The target is the Immunity MXAN-0049 protein domain-containing protein from Cystobacterineae.

Target sequence: MTVQGRYFKLYDDMSIRGRWDLRFPLFKDGGDSGSREDDDERELFDTWRFNEGRVLELERPIRLTMKPAGLALEFSEAMGTPIVHRRVVSLFERLGLQKEVQFIPVEVEGQTEPWFIFNALRIIRCIDDARCEEVLYWQPEDNRPDKVGQYRDVAGLRVDPEKIGDAHIFRPWGWKVVLIVSEYVKQAMEAEGITGIKFLEV

Starting nanobody, numbered sequentially along the chain: EVQLVESGGGLVQPGGSLRLSCAASGFTISKYYMSWVRQAPGKGLEWIGRISVRGFTEYNPSLQSLVTISRDNSKNTLYLQMNSLRAEDTATYYCARDYKGPPYFDYWGQGTTVTVSS

Co-folded model of the target and the binder:
């Protein structure tokens, strides 16, 4: 008997009072804004690369800061990028899902425990446009020719389970701002008691 | 050129209600998804909700029963209605234009402060 797959947007629980707020460096070289002479020529730190579904090789360690300091959560988002505790890495290894996610070590200000960027590696064309409450596409007049045909915005996101196959962790093609997990992963994270998570069925 | 200006903040008693406004200029709000976000003193940002181009609203589930987002297209203005306010709702409230969905906002207002105090 085959059960129709259920899928969930995974995101951080912003309602938790006193939660920490993690920040990436402003610049690729690891510095924040300052009065250095070459600030105008420095490259900004690009967090979008963690949404692209590619294994990354980083040239230097990443250090996150806390502003404000607060309650550490085993899953939280820094500028939209999931940051996870080693317990999440261990869980995914036990589930046999370590090939679907790259866990990139990061240093977190004030923490001695290991923390990781959660870099999902699968991008799947799965959005069910007709079942969404609303979709907008990038148009030529938006002056983003590189984006035409992709989603500019999606309300009431719904996915087509038949297009997902056996994937457990992925981002939708054309709408890579969301992270989607299978019901299997959702239930495993809840049973493990991973802090900081929220789910919304899609 | 794009500007968002929040107003309507102030002191309110617990249990009270308040409507915040966000006047937009430099663009037509009904052609973009628009969000409300708040930040309590010493805390991180909390997404409240958004309104889509066709008027579909989505809310932070923990706030869903307490807030309503609406807009008046003839005034190019976004609104946040808040009810049954409590001390923990004390925060600076921002409107923002969605770019790729939360947390990706390309324009923000300066904020309006709400203080809930007895």
């Amino acid at each position: 008997m085959t059960v129709q797959g259920r899928y969930f947007k995974l995101y951080d629980d912003m309602s938790i009072r006193g939660r920490w707020d993690l920040r990436f460096p402003l610049f690729k070289d690891g510095g924040d804004s300052g009065s250095r002479e070459d600030d105008d020529e420095r490259e900004l730190f690009d967090t979008w690369r963690f949404n692209e579904g590619r294994v990354l090789e980083l040239e230097r360690p990443i250090r996150l800061t806390m502003k404000p300091a607060g309650l550490a959560l085993e899953f939280s988002e820094a500028m939209g990028t999931p940051i996870v505790h080693r317990r999440v890495v261990s869980l995914f290894e036990r589930l046999g899902l370590q090939k679907e996610v790259q866990f990139i070590p990061v240093e977190v200000e004030g923490q001695t425990e290991p923390w990781f960027i959660f870099n999902a590696l699968r991008i799947i064309r799965c959005i069910d446009d007709a079942r969404c409450e609303e979709v907008l596409y990038w148009q030529p007049e938006d002056n983003r020719p590189d984006k035409v045909g992709q989603y500019r915005d999606v309300a009431g996101l719904r996915v087509d389970p038949e297009k997902i196959g056996d994937a457990h962790i992925f981002r939708p093609w054309g709408w890579k701002v969301v992270l989607i997990v299978s019901e299997y992963v959702k239930q495993a994270m809840e049973a493990e008691g991973i802090t900081g998570i929220k789910f919304l069925e899609v | 050129e794009v500007q968002l200006v929040e107003s309507g903040g102030g002191l309110v008693q617990p249990g009270g209600s308040l409507r915040l406004s966000c006047a937009a200029s430099g663009f037509t709000i009904s052609k973009y998804y628009m969000s409300w976000v708040r930040q309590a003193p010493g805390k991180g940002l909390e997404w409240i909700g958004r309104i889509s181009v066709r008027g579909f609203t989505e809310y932070n589930p923990s706030l869903q029963s307490l807030v309503t987002i609406s807009r008046d297209n003839s005034k190019n203005t976004l609104y946040l209605q808040m009810n049954s306010l409590r001390a923990e709702d004390t925060a600076t409230y921002y409107c923002a234009r969605d770019y790729k969905g939360p947390p990706y906002f390309d324009y923000w207002g300066q904020g309006t402060t709400v203080t809930v105090s007895s």

Every structure and binding outcome here is computed, not measured.

I only have budget for mutants that improve binding. Does G101L qualify?

Prediction: It doesn't; binding goes down. In the binder's CDR3, G101 only grazes target D153 and W175, and with leucine there is no reliable pose. The loop may need glycine's small size or flexibility.

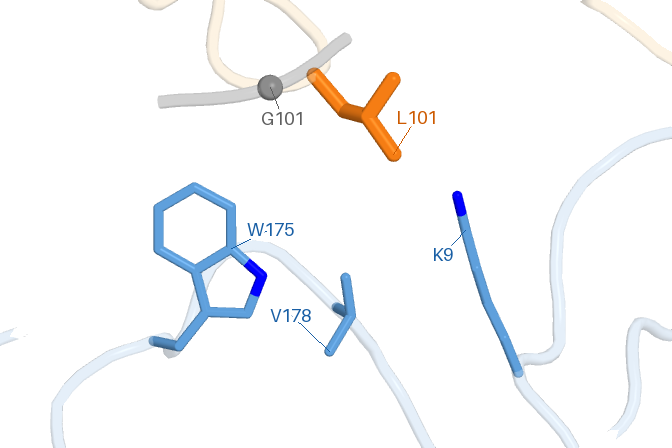
G101L near target K9, W175 and V178, with the old side chain gray, the new one orange and target residues blue. Each close-up shows one of several predicted models, with close polar atoms joined by dashes; the text goes by what most predictions agree on, which may be fewer bonds.

Would E58P tighten or loosen the grip on the target?

Prediction: Loosen it. E58 in CDR2 rests against target A155 and hydrogen-bonds to the backbone of G156. The mutant cannot be placed confidently, perhaps because proline forfeits that bond and constrains the binder's backbone.

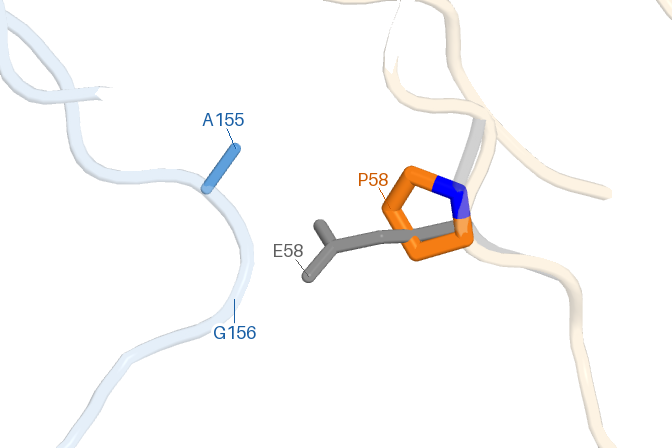
E58P laid onto the earlier pose, beside target A155 and G156.

Good or bad for binding: V53I with Y99V?

Prediction: Bad. V53 in CDR2 touches target L136 and bonds through its backbone to E134, while Y99 in CDR3 meets target W138 and hydrogen-bonds to R144. The mutant's pose is uncertain, and either mutation could be responsible.

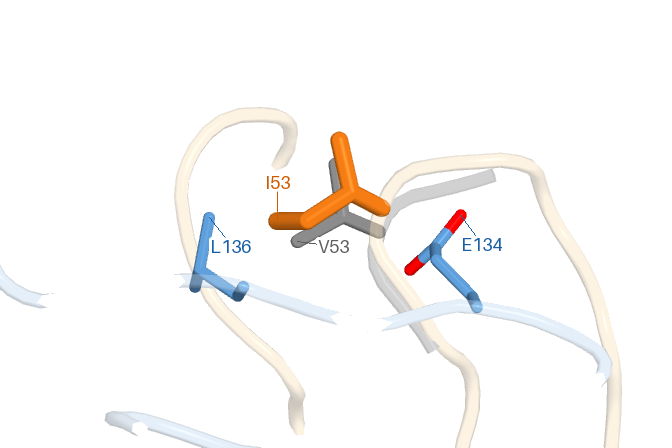
V53I beside target E134 and L136.

Would you keep the E58Y mutant or drop it?

Prediction: Drop it; binding suffers. No dependable pose emerges once tyrosine replaces the glutamate lying against target A155 and G156. As with proline, losing the hydrogen bond to G156 is a plausible cause.

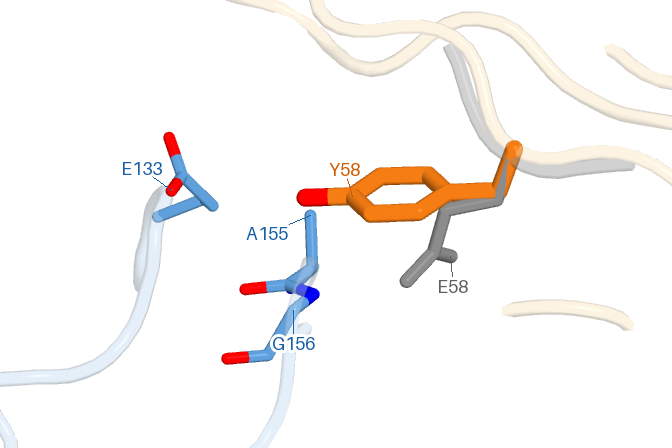
E58Y laid onto the earlier pose, beside target E133, A155 and G156.

If I can only pay for better binding, does Y33F qualify?

Prediction: It qualifies; binding goes up sharply, and this mutant becomes the incumbent. Y33 in CDR1 hydrogen-bonds to target E134 and the backbone of A155. Phenylalanine gives up both bonds yet still nestles against target E134, L136, D153 and A155. The site seems to favor a bare ring, perhaps because burying the hydroxyl costs more than its bonds repay.

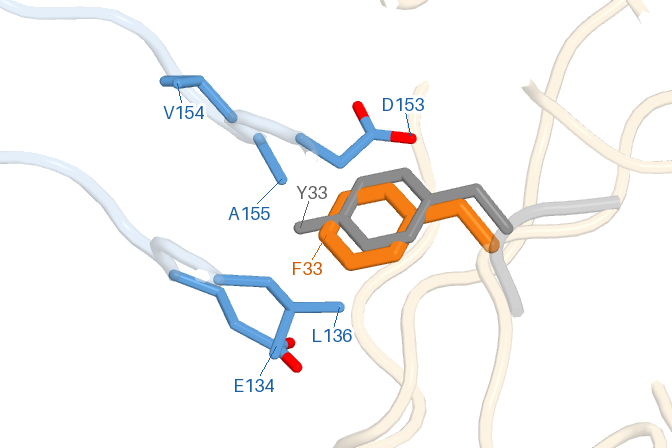
Y33F among target E134, L136, D153, V154 and A155.

Would R54K with K100G tighten or loosen the grip?

Prediction: Tighten it, so both mutations carry forward. Position 54 in CDR2 keeps its packing and backbone bond to target E134. Position 100 in CDR3 trades contact with target W48 and V177 for a backbone hydrogen bond to D153. Elsewhere, binder E46 leaves target M14, and binder Y99 releases target R144. Glycine may let the loop settle better, but its effect is not isolated.

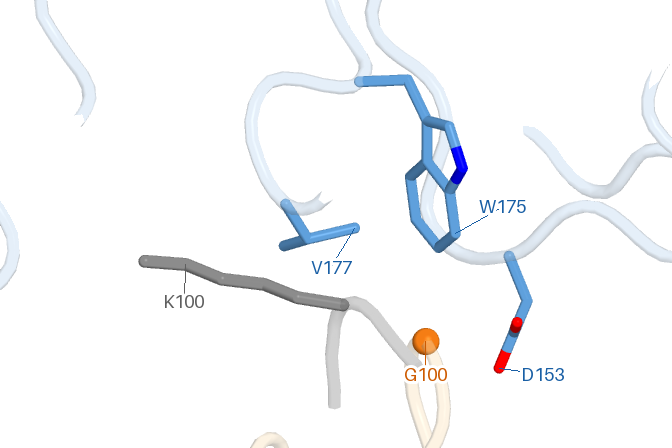
K100G near target D153, W175 and V177, with the old binder laid onto the new pose.

Good or bad for binding: F56Y?

Prediction: Neither good nor bad. Either ring at this CDR2 position lies against target E133 and A155, and the hydroxyl finds no new partner. The incumbent keeps F56.

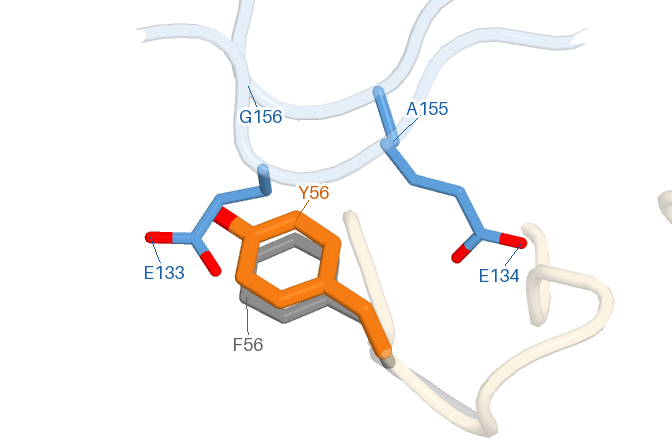
F56Y beside target E133, E134, A155 and G156.

Would you keep or drop the mutant carrying F56G and P103L?

Prediction: Either way; binding hardly shifts, and the incumbent stays. Position 56 lets go of target E133 and A155, and CDR3 position 103 lets go of target M79 and G80. Binder P102 gains contact with target W175 and V177, which may compensate.

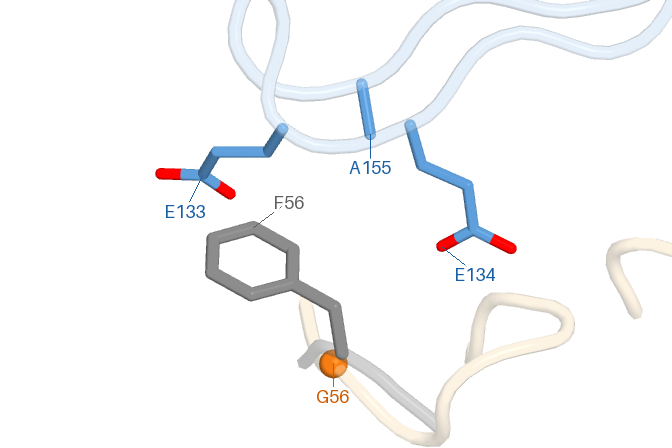
F56G beside target E133, E134 and A155.

My budget covers only gains in binding. Does Y32Q with V53L qualify?

Prediction: It doesn't; binding goes down. In CDR1, the Y32 ring leans on target R152, whereas glutamine hydrogen-bonds to it. L53 preserves valine's contacts with target E134 and L136. Losing the ring or enlarging position 53 could each explain the decline.

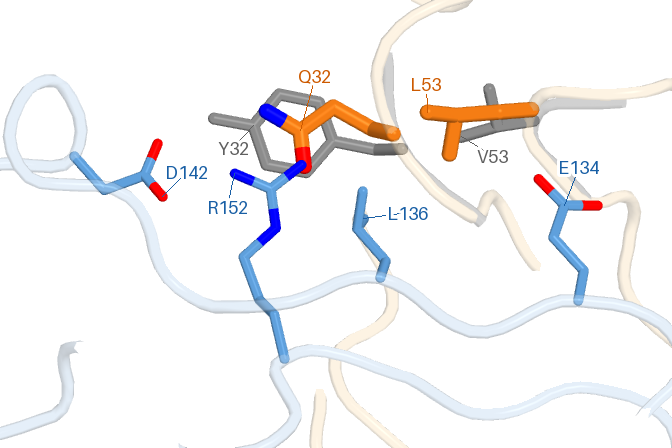
V53L and Y32Q with target E134, L136, D142 and R152.

Would Y32E with F33H tighten or loosen the grip?

Prediction: Loosen it greatly. Binder Y32 lies against target R152, and binder F33 against target E134, L136 and D153 through A155. The mutant has no trustworthy pose, suggesting that this surface poorly tolerates one or both of the more polar replacements.

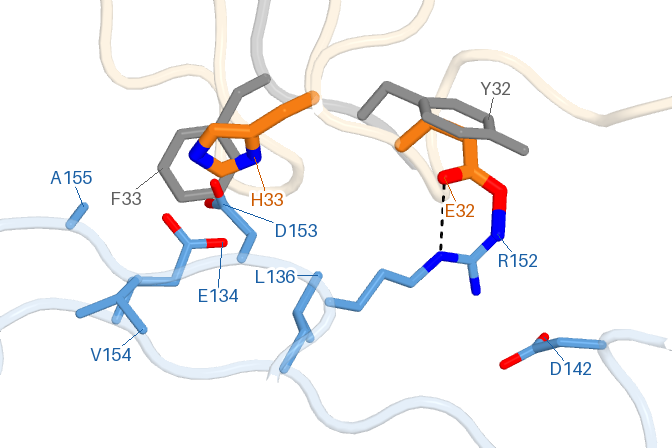
F33H and Y32E with target E134, L136, D142 and R152 through A155.

Good or bad for binding: K54R with P103Y?

Prediction: Good, and the pair enters the incumbent. The restored R54 meets target E134 just as lysine does. Where P103 touches target M79 and G80, tyrosine also reaches D12, M14 and E77, hydrogen-bonding to D12 and the E77 backbone. Binder E88 and Y104 gain hydrogen bonds to target R17 and N51, respectively. The broader footprint points to tyrosine as the cause, though neither mutation is tested alone.

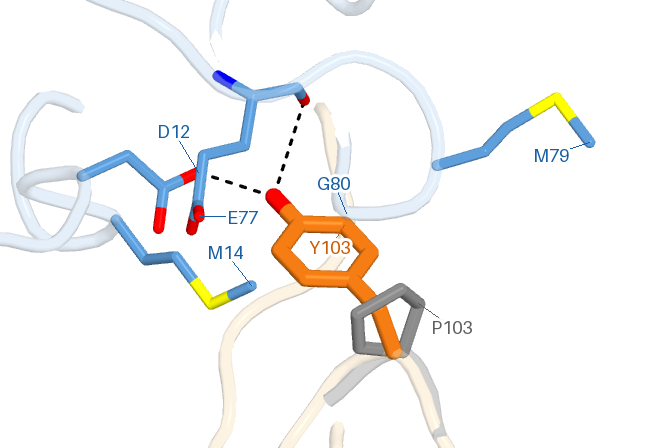
P103Y among target D12, M14, E77, M79 and G80.

Would you keep or drop the mutant carrying D98N and Y104F?

Prediction: Drop it; binding suffers badly. In CDR3, N98 removes a negative charge close to target D153, while F104 stays against target W48 and V177 but cannot hydrogen-bond to N51. Binder L45, E88 and Y103 also lose their bonds to target R19, R17 and D12, respectively. These losses appear to outweigh the charge relief and new contacts with target S15 and D142.

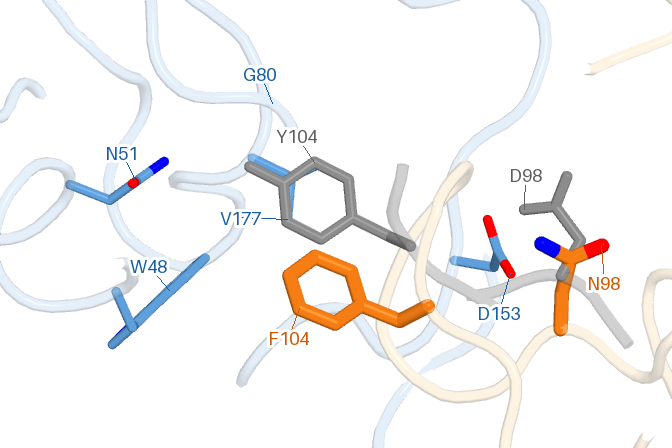
Y104F and D98N with target W48, N51, G80, D153 and V177.

With funds only for stronger binders, does R50V with D98K qualify?

Prediction: It doesn't; binding falls steeply. R50 in CDR2 forms a salt bridge with target D153 and hydrogen-bonds to the V154 backbone, and valine does neither. Binder K98 takes over the bridge, but the bonds to target R19 and D12 disappear. Supplying the charge from another loop seems insufficient, although the two effects cannot be separated.

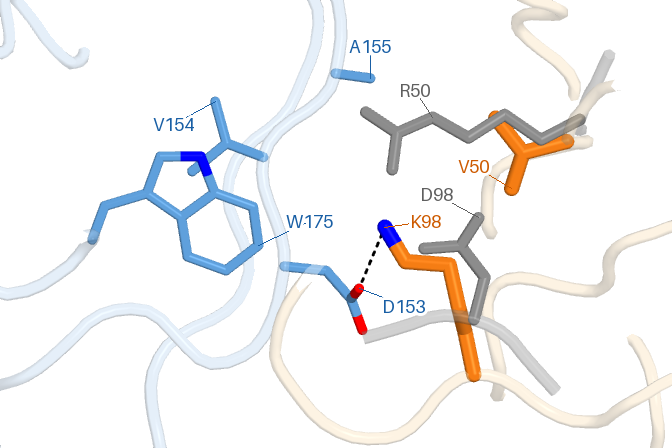
R50V and D98K with target D153, V154, A155 and W175.

Would Y99W tighten or loosen the grip?

Prediction: Loosen it a great deal. The incumbent's Y99 only brushes the target, whereas tryptophan presses against target W138 and R152. Meanwhile, the backbone bonds to target R17 and R19 vanish, and binder Y103 leaves target M14. The larger ring may shift the binder away from more valuable contacts.

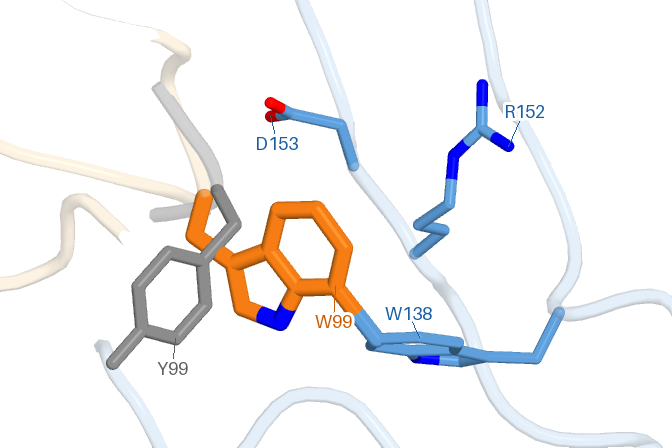
Y99W beside target W138, R152 and D153.

Good or bad for binding: E58Y with Y103R?

Prediction: Very bad. Y58 exchanges the hydrogen bond to target G156 for one to E133. R103 forms a salt bridge with target D12, but loses E77 and M79 and sits near the like charge of R19. Binder F33 and F56 also lose packing. Since E58Y is already unfavorable alone in the starting design, arginine's share is uncertain.

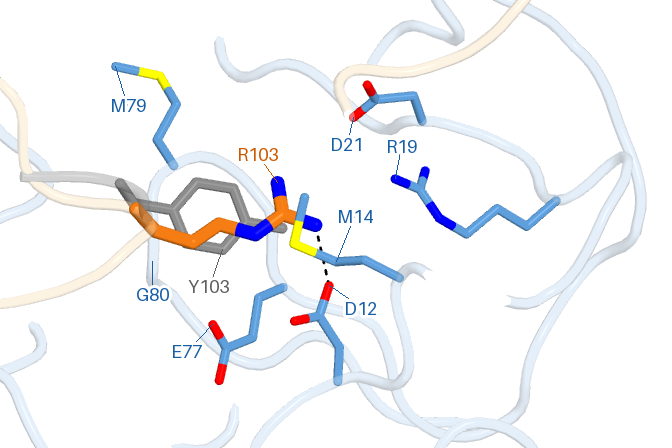
Y103R among target D12, M14, R19, D21, E77, M79 and G80.

Would you keep the G100D mutant or drop it?

Prediction: Drop it; binding suffers severely. G100 now just skims target D153, W175 and V177. Aspartate instead meets target W138 and forms a salt bridge with K147. Binder E88 swaps its backbone bond to target R17 for a salt bridge, and the bonds to target R19 and D12 break. The added side chain probably changes how CDR3 sits.

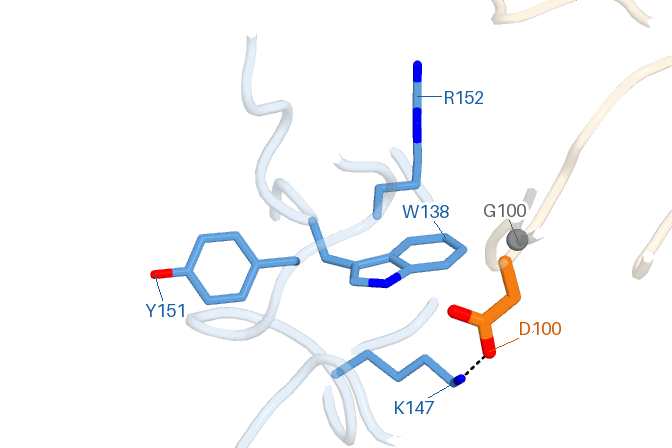
G100D near target W138, K147, Y151 and R152, with the old binder laid onto the new pose.

I can only afford mutants that bind better. Does S52K with P102F qualify?

Prediction: It doesn't; binding drops sharply. S52 in CDR2 hydrogen-bonds to target E134, and P102 in CDR3 touches target M14. The mutant finds no convincing pose, so crowding by either larger side chain is only a guess.

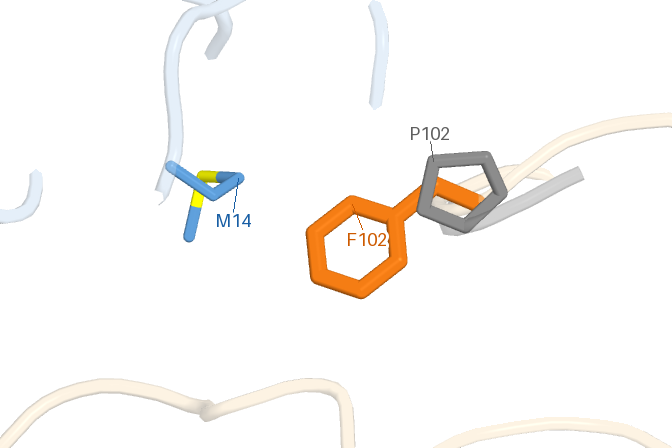
P102F beside target M14.

Would F56S with Y99F tighten or loosen the grip?

Prediction: Loosen it. Serine abandons target E133 and A155, while F99 settles against target W138 and R152. The backbone bonds to target R17 and R19 are lost. The resemblance to Y99W hints at position 99, but F56S may contribute.

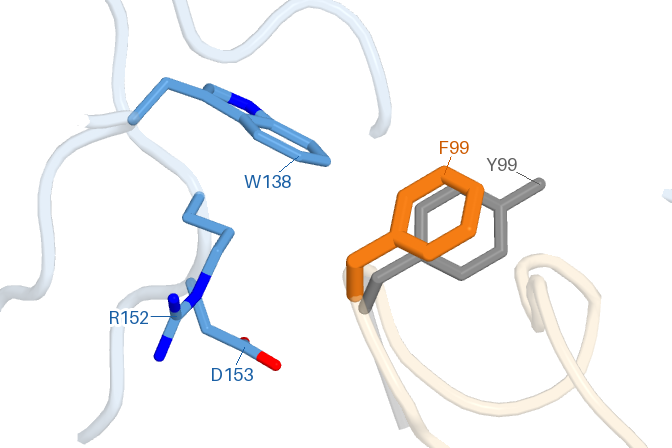
Y99F beside target W138, R152 and D153.

Which design comes out best?

The incumbent carrying Y33F, K100G and P103Y does, with position 54 back at arginine. It has a confidently modelled interface and is predicted to bind far better than the start.

Its sequence: EVQLVESGGGLVQPGGSLRLSCAASGFTISKYFMSWVRQAPGKGLEWIGRISVRGFTEYNPSLQSLVTISRDNSKNTLYLQMNSLRAEDTATYYCARDYGGPYYFDYWGQGTTVTVSS

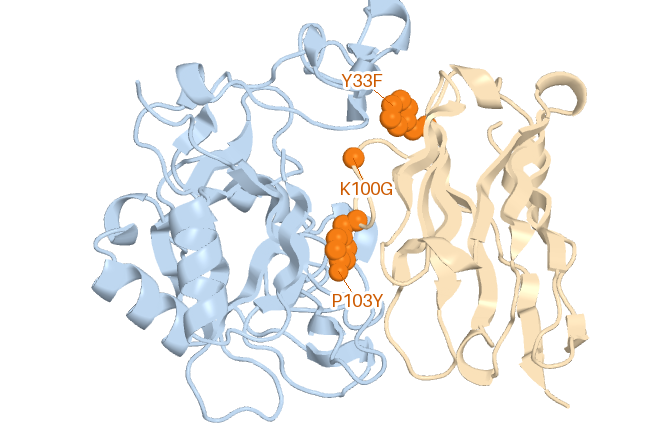
The final complex, with the target pale blue, the binder pale orange and side chains that differ from the start as orange spheres.

What does this target want from a binder?

Along the target's strands, the predictions favor a hydroxyl-free phenylalanine at binder position 33, the clearest single gain. Around it, they favor retaining Y32 against target R152, R50 paired with target D153, S52 and V53 at target E134 and L136, and E58 bonded to target G156. Of those supporting positions, only 58 is tested alone. Binder position 56 appears more forgiving.

In CDR3, the predictions favor glycines at 100 and 101, and tyrosines at 103 and 104 that both pack and hydrogen-bond: Y103 around target D12 and M14, and Y104 at target W48, N51 and V177. They argue against tryptophan at binder position 99, aspartate at 100 and leucine at 101. A new salt bridge or larger ring is expected to be a poor trade when the binder also loses its hydrogen bonds to target D12, R17 or R19.